Editing an antibody against a RidA family protein

The target is a RidA family protein from Eubacteriales: MAIRRFESNGRYSKVVEHNGILYISGQVCKDPSGDIKAQTAQTLERIEEALLKYGSDKEHMLSATVYIKDMALFKEMNSVYDAWVVKDNEPARACVEAKLASPSILVEISCIAAVK

The starting antibody Fv, numbered sequentially along its heavy (H:) and light (L:) chains, with unprefixed residues belonging to the target: VH: DVQLQESGPSLVKPSQTLSLTCSVTGDSIRHYSWSWIRKFPGNRLEYMGYVLVNIFPFYNPSLKSRISITRDTSKNQYYLDLNSVTTEDTATYYCANILLGYWGQGTLVTVSA VL: DIVLTQSPATLSVTPGNSVSLSCRASQSVDDNLHWYQQKSHESPRLLIKFADQRASGIPSRFSGSGSGTDFTLSINSVETEDFGMYFCQQRGYAPRTFGGGTKLEIK

Predicted starting complex, target first:
């Protein structure tokens, strides 16, 4: 019933929970000096930490939106994503090309999940 | 319920490779990142490393030239290899999922001539 | 590497009294700081995750507080089964590191 907002900074909340659903803001890597595989791995780790912190896990993801700087990176990004996602519990997904907030950032992922 | 069990030798000679196995039951190891941690005499804990699936090992830099963490998802096991051991590598070795708080019972490995 | 400094190294307490254990990080780890208990001949047990969230099955006499660089584990009315080692751990930055531990012992 009540909307719960976590890790708010005046512009956005990192996580919003309502009616047992988590809305996780777009995550990027901590170290953007790496290639698309390294950045994807770091981004997914940050999503997983947020899921676990707020009572979910990657088996309860409902939706993932992947923003990729260049579709030429698509196969390499997927090689990491596919290894990480839980088979038979894959979320709905979109992957689209987008100009991200910094030229060094190659991938950003937002996620919606059910609380366990 | 997830359970972890370490196995391997309790005694290893200096300069050899220490090889340990972690057997996981109750869930697939491909779903989470899995870690090796060791506890030295004197109660100091060291996070040795972990691997996100098969692609991104994250090793403690103090071990980076000697350590390998690998896995076999068909056996639901993951492994530690630590090369060129010395007596300073004597410790209790744990496999763990730190995020979920699952730990094995630990196995004492003594490095002695 | 982020160094976690735990103090005191040893804390002697009479059962029934309350104690606080300190963990200080060499740089901010936000709230990605976690507390473990390890009794003799046992594996570590997660007590507190993300600075202040009790793990499942942990008694309410355990609580955590802090963020950034300064963190505290509090134990209200210490019981005899609480004696042992307590470690803090950070997962905010690679490599993940542990504090040196605080031994909680009977006075």
């Amino acid at each position: 019933m009540a909307i719960r907002r976590f890790e708010s900074n005046g512009r956005y909340s990192k996580v919003v929970e309502h009616n047992g659903i988590l809305y996780i803001s777009g995550q990027v890597c901590k170290d953007p000096s790496g290639d698309i595989k390294a950045q994807t791995a770091q981004t997914l780790e940050r999503i997983e930490e947020a899921l676990l912190k707020y009572g979910s896990d990657k088996e309860h993801m409902l939706s993932a939106t992947v923003y990729i700087k260049d579709m030429a990176l698509f196969k390499e990004m997927n090689s990491v994503y596919d290894a990480w996602v839980v088979k038979d519990n894959e979320p709905a997904r979109a992957c689209v090309e987008a100009k991200l907030a910094s030229p060094s950032i190659l991938v950003e992922i937002s996620c919606i999940a059910a609380v366990k | 319920d997830v359970q972890l069990q370490e196995s391997g030798p309790s005694l290893v000679k200096p300069s050899q490779t220490l090889s340990l196995t972690c057997s996981v039951t109750g869930d697939s190891i491909r779903h989470y990142s899995w870690s090796w941690i060791r506890k030295f005499p004197g109660n100091r804990l060291e996070y040795m490393g972990y691997v996100l699936v098969n692609i991104f090992p994250f090793y403690n830099p103090s071990l980076k030239s000697r350590i390998s963490i690998t896995r076999d998802t068909s056996k639901n096991q993951y492994y530690l290899d630590l090369n060129s051991v010395t007596t300073e590598d004597t410790a209790t070795y744990y496999c763990a999922n730190i995020l979920l708080g699952y730990w094995g019972q630990g196995t004492l490995v003594t490095v002695s001539a | 590497d982020i160094v976690l400094t735990q103090s005191p190294a040893t804390l002697s307490v009479t059962p029934g009294n309350s104690v606080s254990l300190s963990c200080r990080a060499s740089q901010s780890v936000d709230d990605n700081l976690h507390w473990y208990q390890q009794k003799s001949h046992e594996s570590p047990r997660l007590l507190i995750k993300f600075a202040d969230q009790r793990a499942s099955g942990i008694p309410s006499r355990f609580s955590g507080s802090g963020s950034g660089t300064d963190f505290t584990l509090s134990i209200n009315s210490v019981e005899t089964e609480d004696f042992g080692m307590y470690f803090c751990q950070q997962r905010g930055y690679a490599p993940r590191t542990f504090g040196g531990g605080t031994k909680l012992e009977i006075k």

All structures and effects of edits here are computed predictions, not measurements.

1. Problem: How would binding shift with L:D31→I? Solution: It is predicted to weaken. In CDR-L1, the aspartate forms a salt bridge with K53 on a target helix. Isoleucine has no charge to offer that lysine, a likely cause, though the mutant cannot be placed confidently. The starting design remains the current lead.

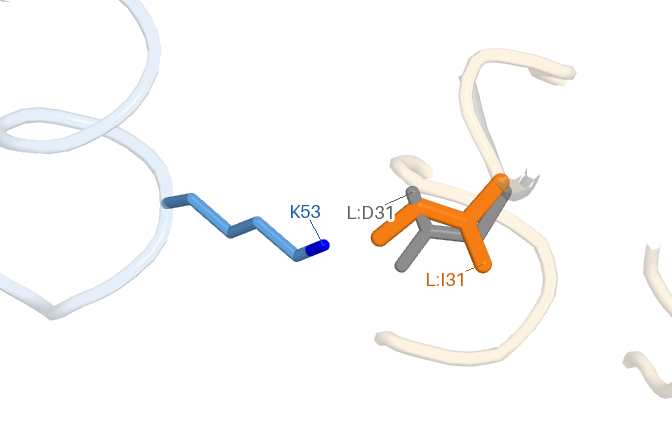
L:D31→I near K53, overlaid on the earlier design's pose, with the old side chain gray, the new one orange and the target blue. Each close-up shows one of several predicted models, with close polar atoms joined by dashes; the text counts only contacts that most of the models share.

2. Problem: True or false: H:R30→H + H:L99→Y would boost affinity. Solution: False; predicted affinity drops. H:R30 in CDR-H1 only grazes the target, while H:L99 in CDR-H3 rests against L52. Tyrosine may suit that hydrophobic contact less well, but the mutant's pose is uncertain and either edit could be responsible.

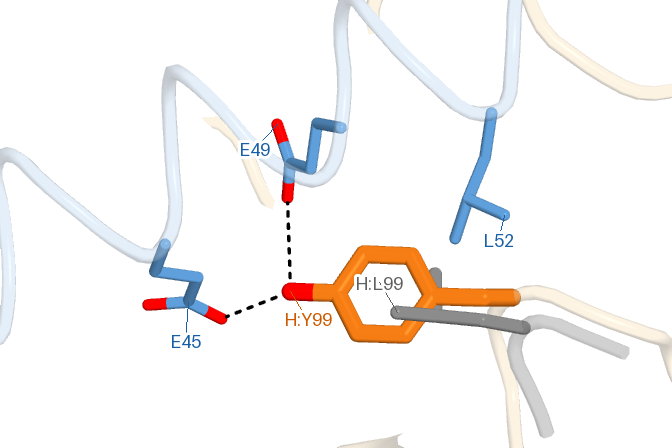
H:L99→Y with target E45, E49 and L52.

3. Problem: If built, would the H:H31→N mutant outbind the current lead? Solution: The prediction says yes. Like histidine, asparagine at this CDR-H1 position makes a backbone hydrogen bond to K58 and leans on V86, both in target loops. Elsewhere, L:R91 gains a salt bridge with E49, which may account for the improvement. The edit is kept.

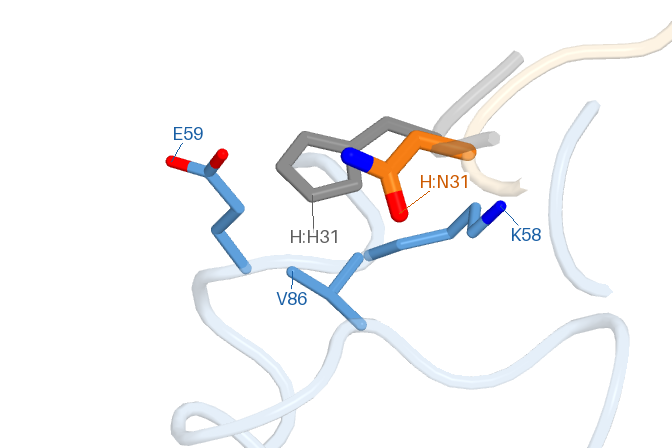
H:H31→N with target K58, E59 and V86.

4. Problem: Does H:N31→V make the complex less stable? Solution: Yes, predicted stability falls. The contacts with K58 and V86 give way to an uncertain pose. Histidine and asparagine are both polar and unbranched at the beta carbon, so valine's greasiness or branching may be the trouble. Asparagine stays.

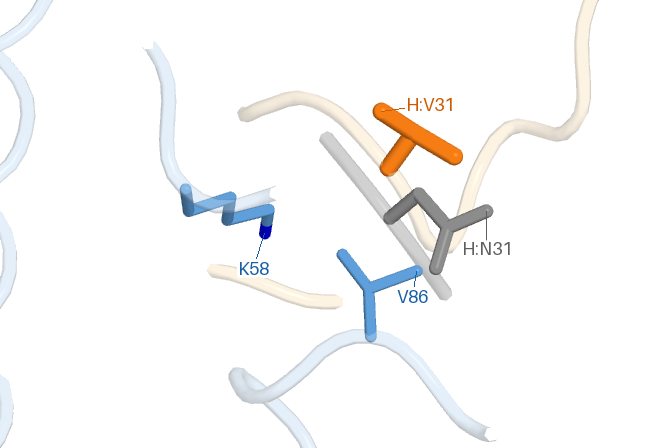
H:N31→V with target K58 and V86.

5. Problem: Would H:L52→S strengthen the antibody's grip? Solution: No, the modelled grip is far weaker. This CDR-H2 leucine covers A41, whose tiny side chain leaves room for a larger partner against the helix. Small, polar serine probably leaves that space unfilled, although no reliable pose emerges to show it.

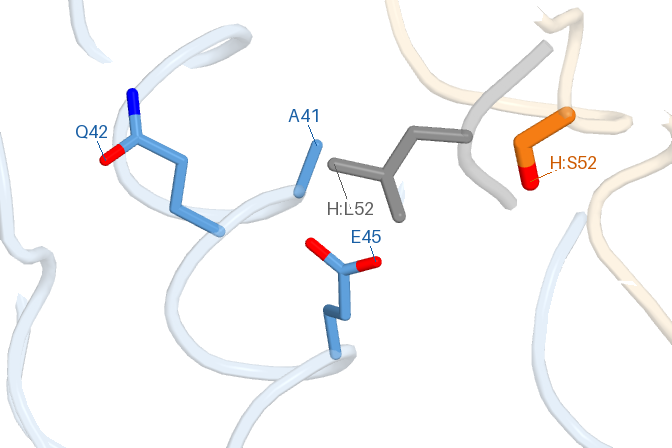
H:L52→S overlaid on the earlier design's pose, with target A41, Q42 and E45.

6. Problem: What would L:F50→M do to binding? Solution: It is expected to weaken sharply. The CDR-L2 phenylalanine lies against E49 and K53, whose side chains have hydrocarbon stems that can rest on a flat ring. Flexible methionine presumably makes a poorer platform, and the mutant's placement is unresolved.

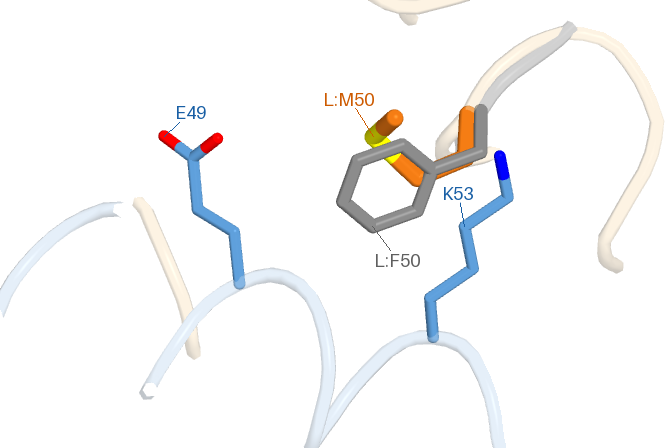
L:F50→M overlaid on the earlier design's pose, with target E49 and K53.

7. Problem: True or false: H:N31→V + H:V53→Y + H:F58→H would raise affinity. Solution: False; computed affinity plunges, and the pose is unreliable. H:N31→V already hurts alone. In CDR-H2, H:V53 brushes V80, A83 and W84, and H:F58 sits against Q42. A bulky tyrosine or a more polar histidine may add to the damage, but their shares cannot be separated.

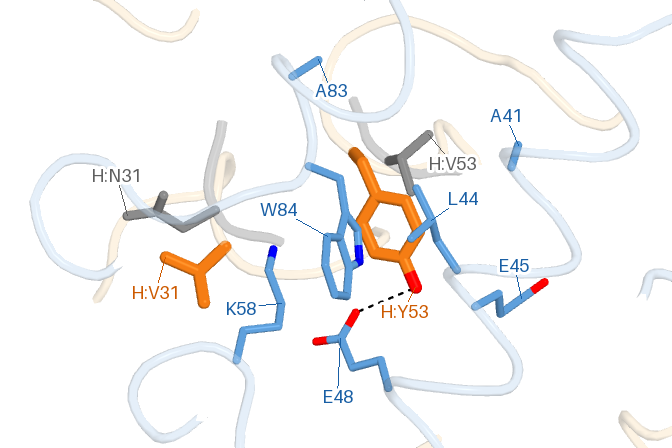
H:V53→Y and H:N31→V with target A41, L44, E45, E48, K58, A83 and W84.

8. Problem: Would a mutant carrying L:G92→E beat the current lead? Solution: Yes, it is predicted to bind better. The CDR-L3 glycine offers only a backbone hydrogen bond to K30, in a target loop. Glutamate instead lies along that lysine and forms a salt bridge with it, plausibly gaining from both surface contact and opposite charge. It joins the current lead.

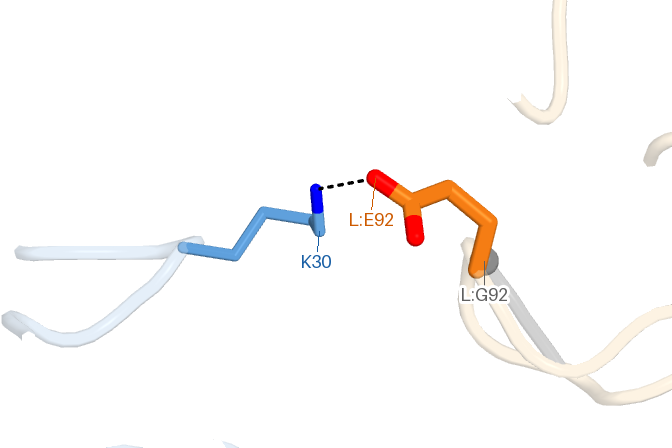
L:G92→E with target K30.

9. Problem: Does H:Y50→D + H:N54→L destabilize the association? Solution: Yes, the modelled complex is less stable. In CDR-H2, H:Y50 touches and hydrogen-bonds to E45, whereas aspartate puts a negative charge beside that acid. H:N54 skims A83, and leucine finds no lasting partner. H:L99 picks up E49, but L:F50 loses it, and L:R91 loses its salt bridges to E45 and E49. Repulsion is the natural suspect, though neither edit is tested alone.

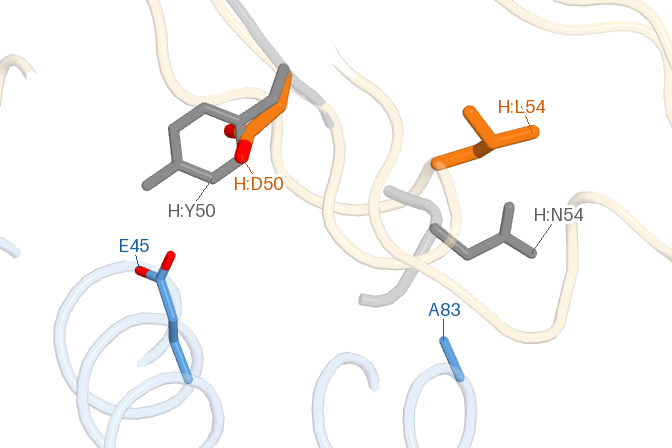
H:Y50→D and H:N54→L with target E45 and A83.

10. Problem: Would L:Y93→L tighten the hold on the target? Solution: No, predicted binding stays roughly level. This CDR-L3 tyrosine only just reaches K30, and leucine makes no consistent contact, so little seems to be at stake. The current lead keeps its tyrosine.

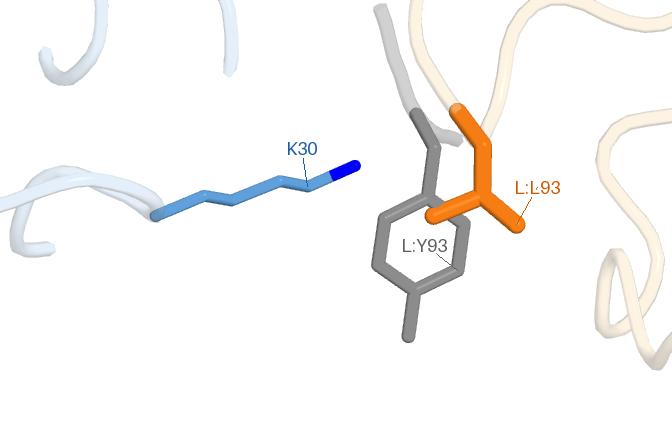
L:Y93→L with target K30.

11. Problem: How would binding respond to H:Y50→H + H:I98→F? Solution: It is predicted to strengthen. Histidine preserves tyrosine's hydrogen bond and contact with E45. In CDR-H3, phenylalanine reaches E45 where isoleucine had no stable partner. H:F58 also meets E45, and L:E92 gains a salt bridge with R46. These gains apparently outweigh the lost links from H:L100 to L52, L:Q53 to the K53 backbone and L:R91 to E45. Both edits are kept and share the credit.

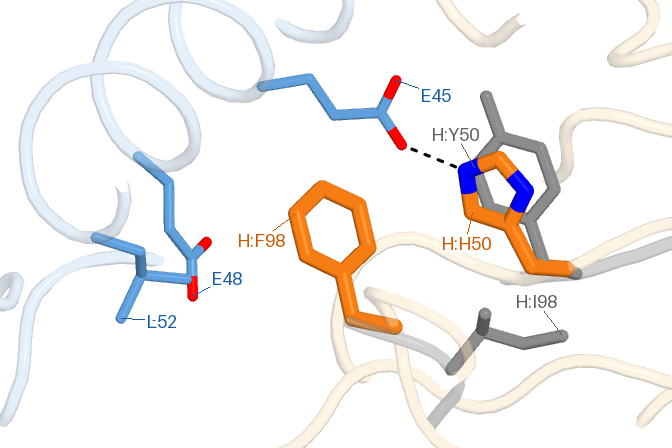
H:Y50→H and H:I98→F with target E45, E48 and L52.

12. Problem: True or false: H:S33→F would improve affinity. Solution: False; predicted affinity is far lower. The CDR-H1 serine has no regular target contact, while phenylalanine presses on E45, E48 and W84. Yet H:L52 loses A41, H:V55's predecessor H:I55 loses A83, H:V53 trades W84 for A83, and H:F56 picks up S79 and V80. The ring seems to wedge CDR-H2 out of position, so added contact need not mean a better fit.

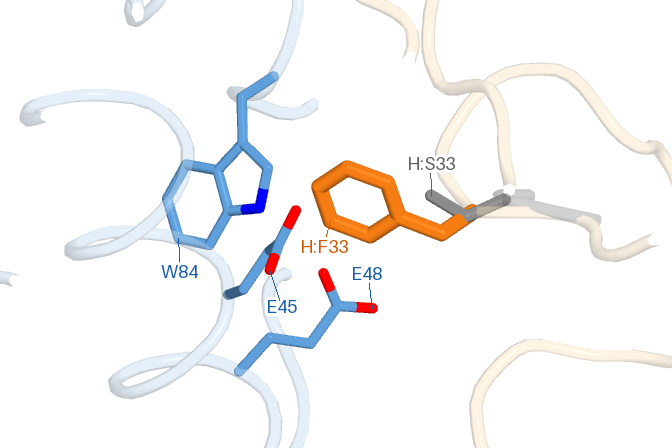
H:S33→F with target E45, E48 and W84.

13. Problem: If made, would H:Y32→K + H:I55→V + L:F50→Y surpass the current lead? Solution: Yes, computed binding improves. Neither residue at H:32 in CDR-H1 steadily engages the target, and valine in CDR-H2 keeps isoleucine's hydrophobic contacts with V80 and A83. L:Y50 retains a ring against E49 and K53 while adding a hydrogen bond to E49, which H:L99 now touches too. That bond is an appealing explanation, but it is not isolated. All three edits carry forward.

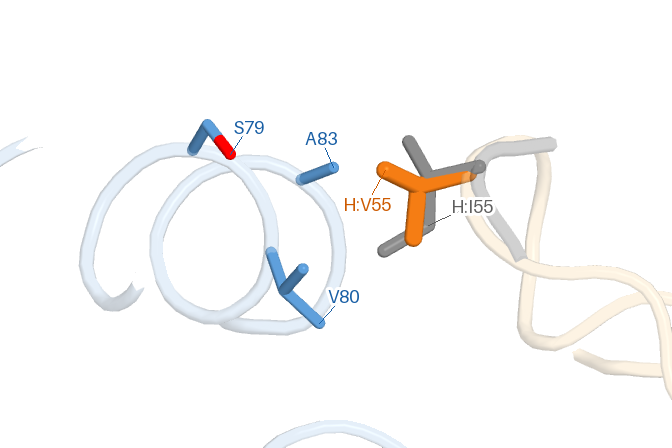
H:I55→V with target S79, V80 and A83.

14. Problem: Does L:A94→T make the complex less stable? Solution: Yes, according to the prediction. The CDR-L3 alanine has no persistent target contact, and threonine merely grazes Q42, while H:F98 loses contact with E48. The larger side chain may nudge the interface, but the contacts give no clear cause.

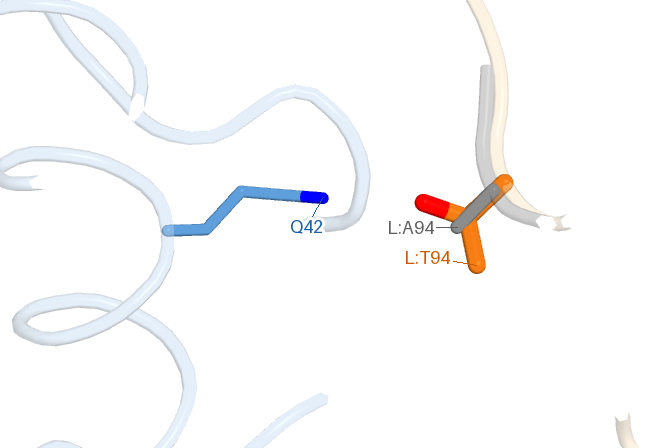
L:A94→T with target Q42.

15. Problem: Would L:R91→S firm up the grip? Solution: No, the predicted grip loosens. This CDR-L3 arginine forms a salt bridge with E49 that short, neutral serine cannot make. L:N32 also loses its hydrogen bond to E49, and H:L99 its contact there. L:R96 steps in with a salt bridge and H:F98 moves from E48 to E49, apparently without making up the loss.

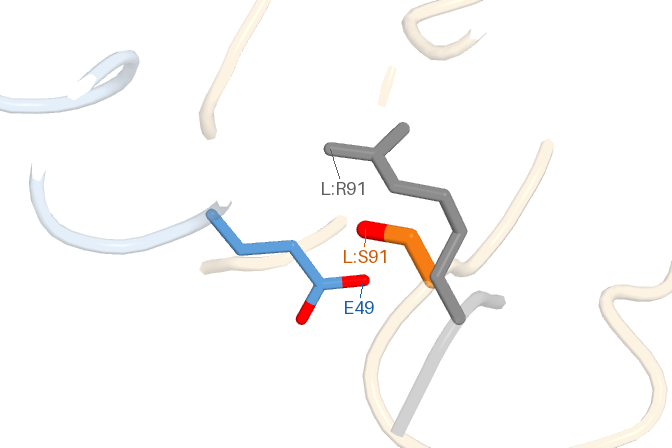
L:R91→S with target E49.

16. Problem: How would H:F56→N change binding? Solution: It is expected to weaken. The CDR-H2 phenylalanine covers K37, A38 and A41, whereas asparagine only skims K37, A41 and V80. Nearby, H:L52 loses A41, H:V55 loses V80 and H:V53 slips from W84 to A83. The ring probably helps seat the whole loop.

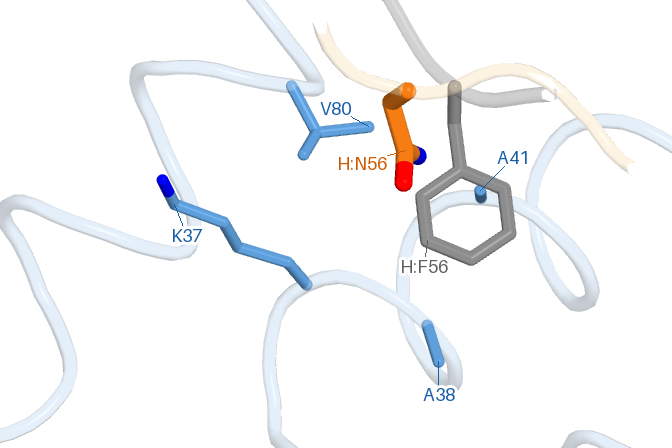
H:F56→N with target K37, A38, A41 and V80.

17. Problem: True or false: H:G101→S would boost affinity. Solution: True; predicted affinity rises. Neither glycine nor serine at this CDR-H3 position makes sustained contact with the target, so contacts do not explain the gain. Serine might restrain the loop, but that is conjecture. The edit is kept.

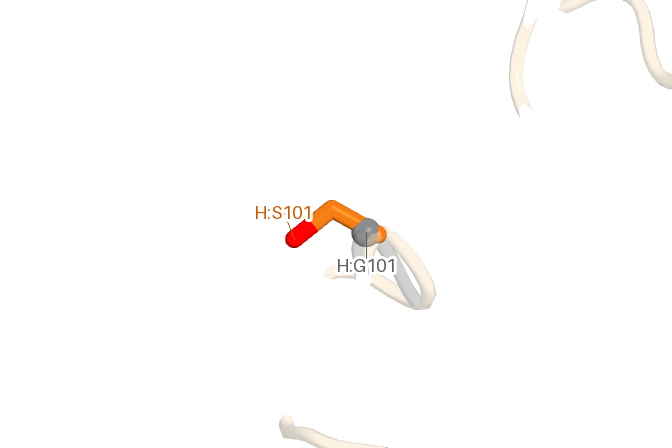
H:G101→S, with no target residue close enough to draw.

The best design overall combines H:H31→N + H:Y32→K + H:Y50→H + H:I55→V + H:I98→F + H:G101→S + L:F50→Y + L:G92→E. It has a confidently modelled interface and is predicted to bind far better than the start.

Its sequence: VH: DVQLQESGPSLVKPSQTLSLTCSVTGDSIRNKSWSWIRKFPGNRLEYMGHVLVNVFPFYNPSLKSRISITRDTSKNQYYLDLNSVTTEDTATYYCANFLLSYWGQGTLVTVSA VL: DIVLTQSPATLSVTPGNSVSLSCRASQSVDDNLHWYQQKSHESPRLLIKYADQRASGIPSRFSGSGSGTDFTLSINSVETEDFGMYFCQQREYAPRTFGGGTKLEIK

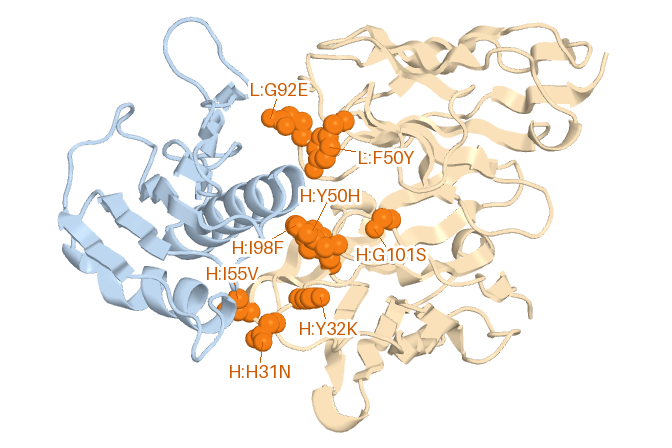
The final complex, with the target pale blue, the binder pale orange and side chains that differ from the start as orange spheres.

What does this target want? The predictions favor hydrophobic cover over its helical patch of A38, A41, V80, A83 and W84: leucine at H:52, an aromatic ring at H:56 and modest aliphatic side chains at H:53 and H:55. Further along, H:F98 and H:L99 cover L52.

Around the charged residues, they favor complementary partners. E45 takes a hydrogen-bonding ring at H:50. E49 takes arginine at L:91, asparagine at L:32 and an aromatic at L:50, tyrosine in the best design. Acids at L:31 and L:92 answer K53 and the K30/R46 pair, respectively. Asparagine suits H:31 beside K58 and V86, and serine is preferred to glycine at H:101.

The predictions argue against removing the salt bridges at L:31 and L:91, putting small polar residues at H:52 or H:56, giving up the ring at L:50, using valine at H:31 and adding bulk at H:33 or L:94. An acid facing E45 also looks unwise, though that evidence comes from a paired edit.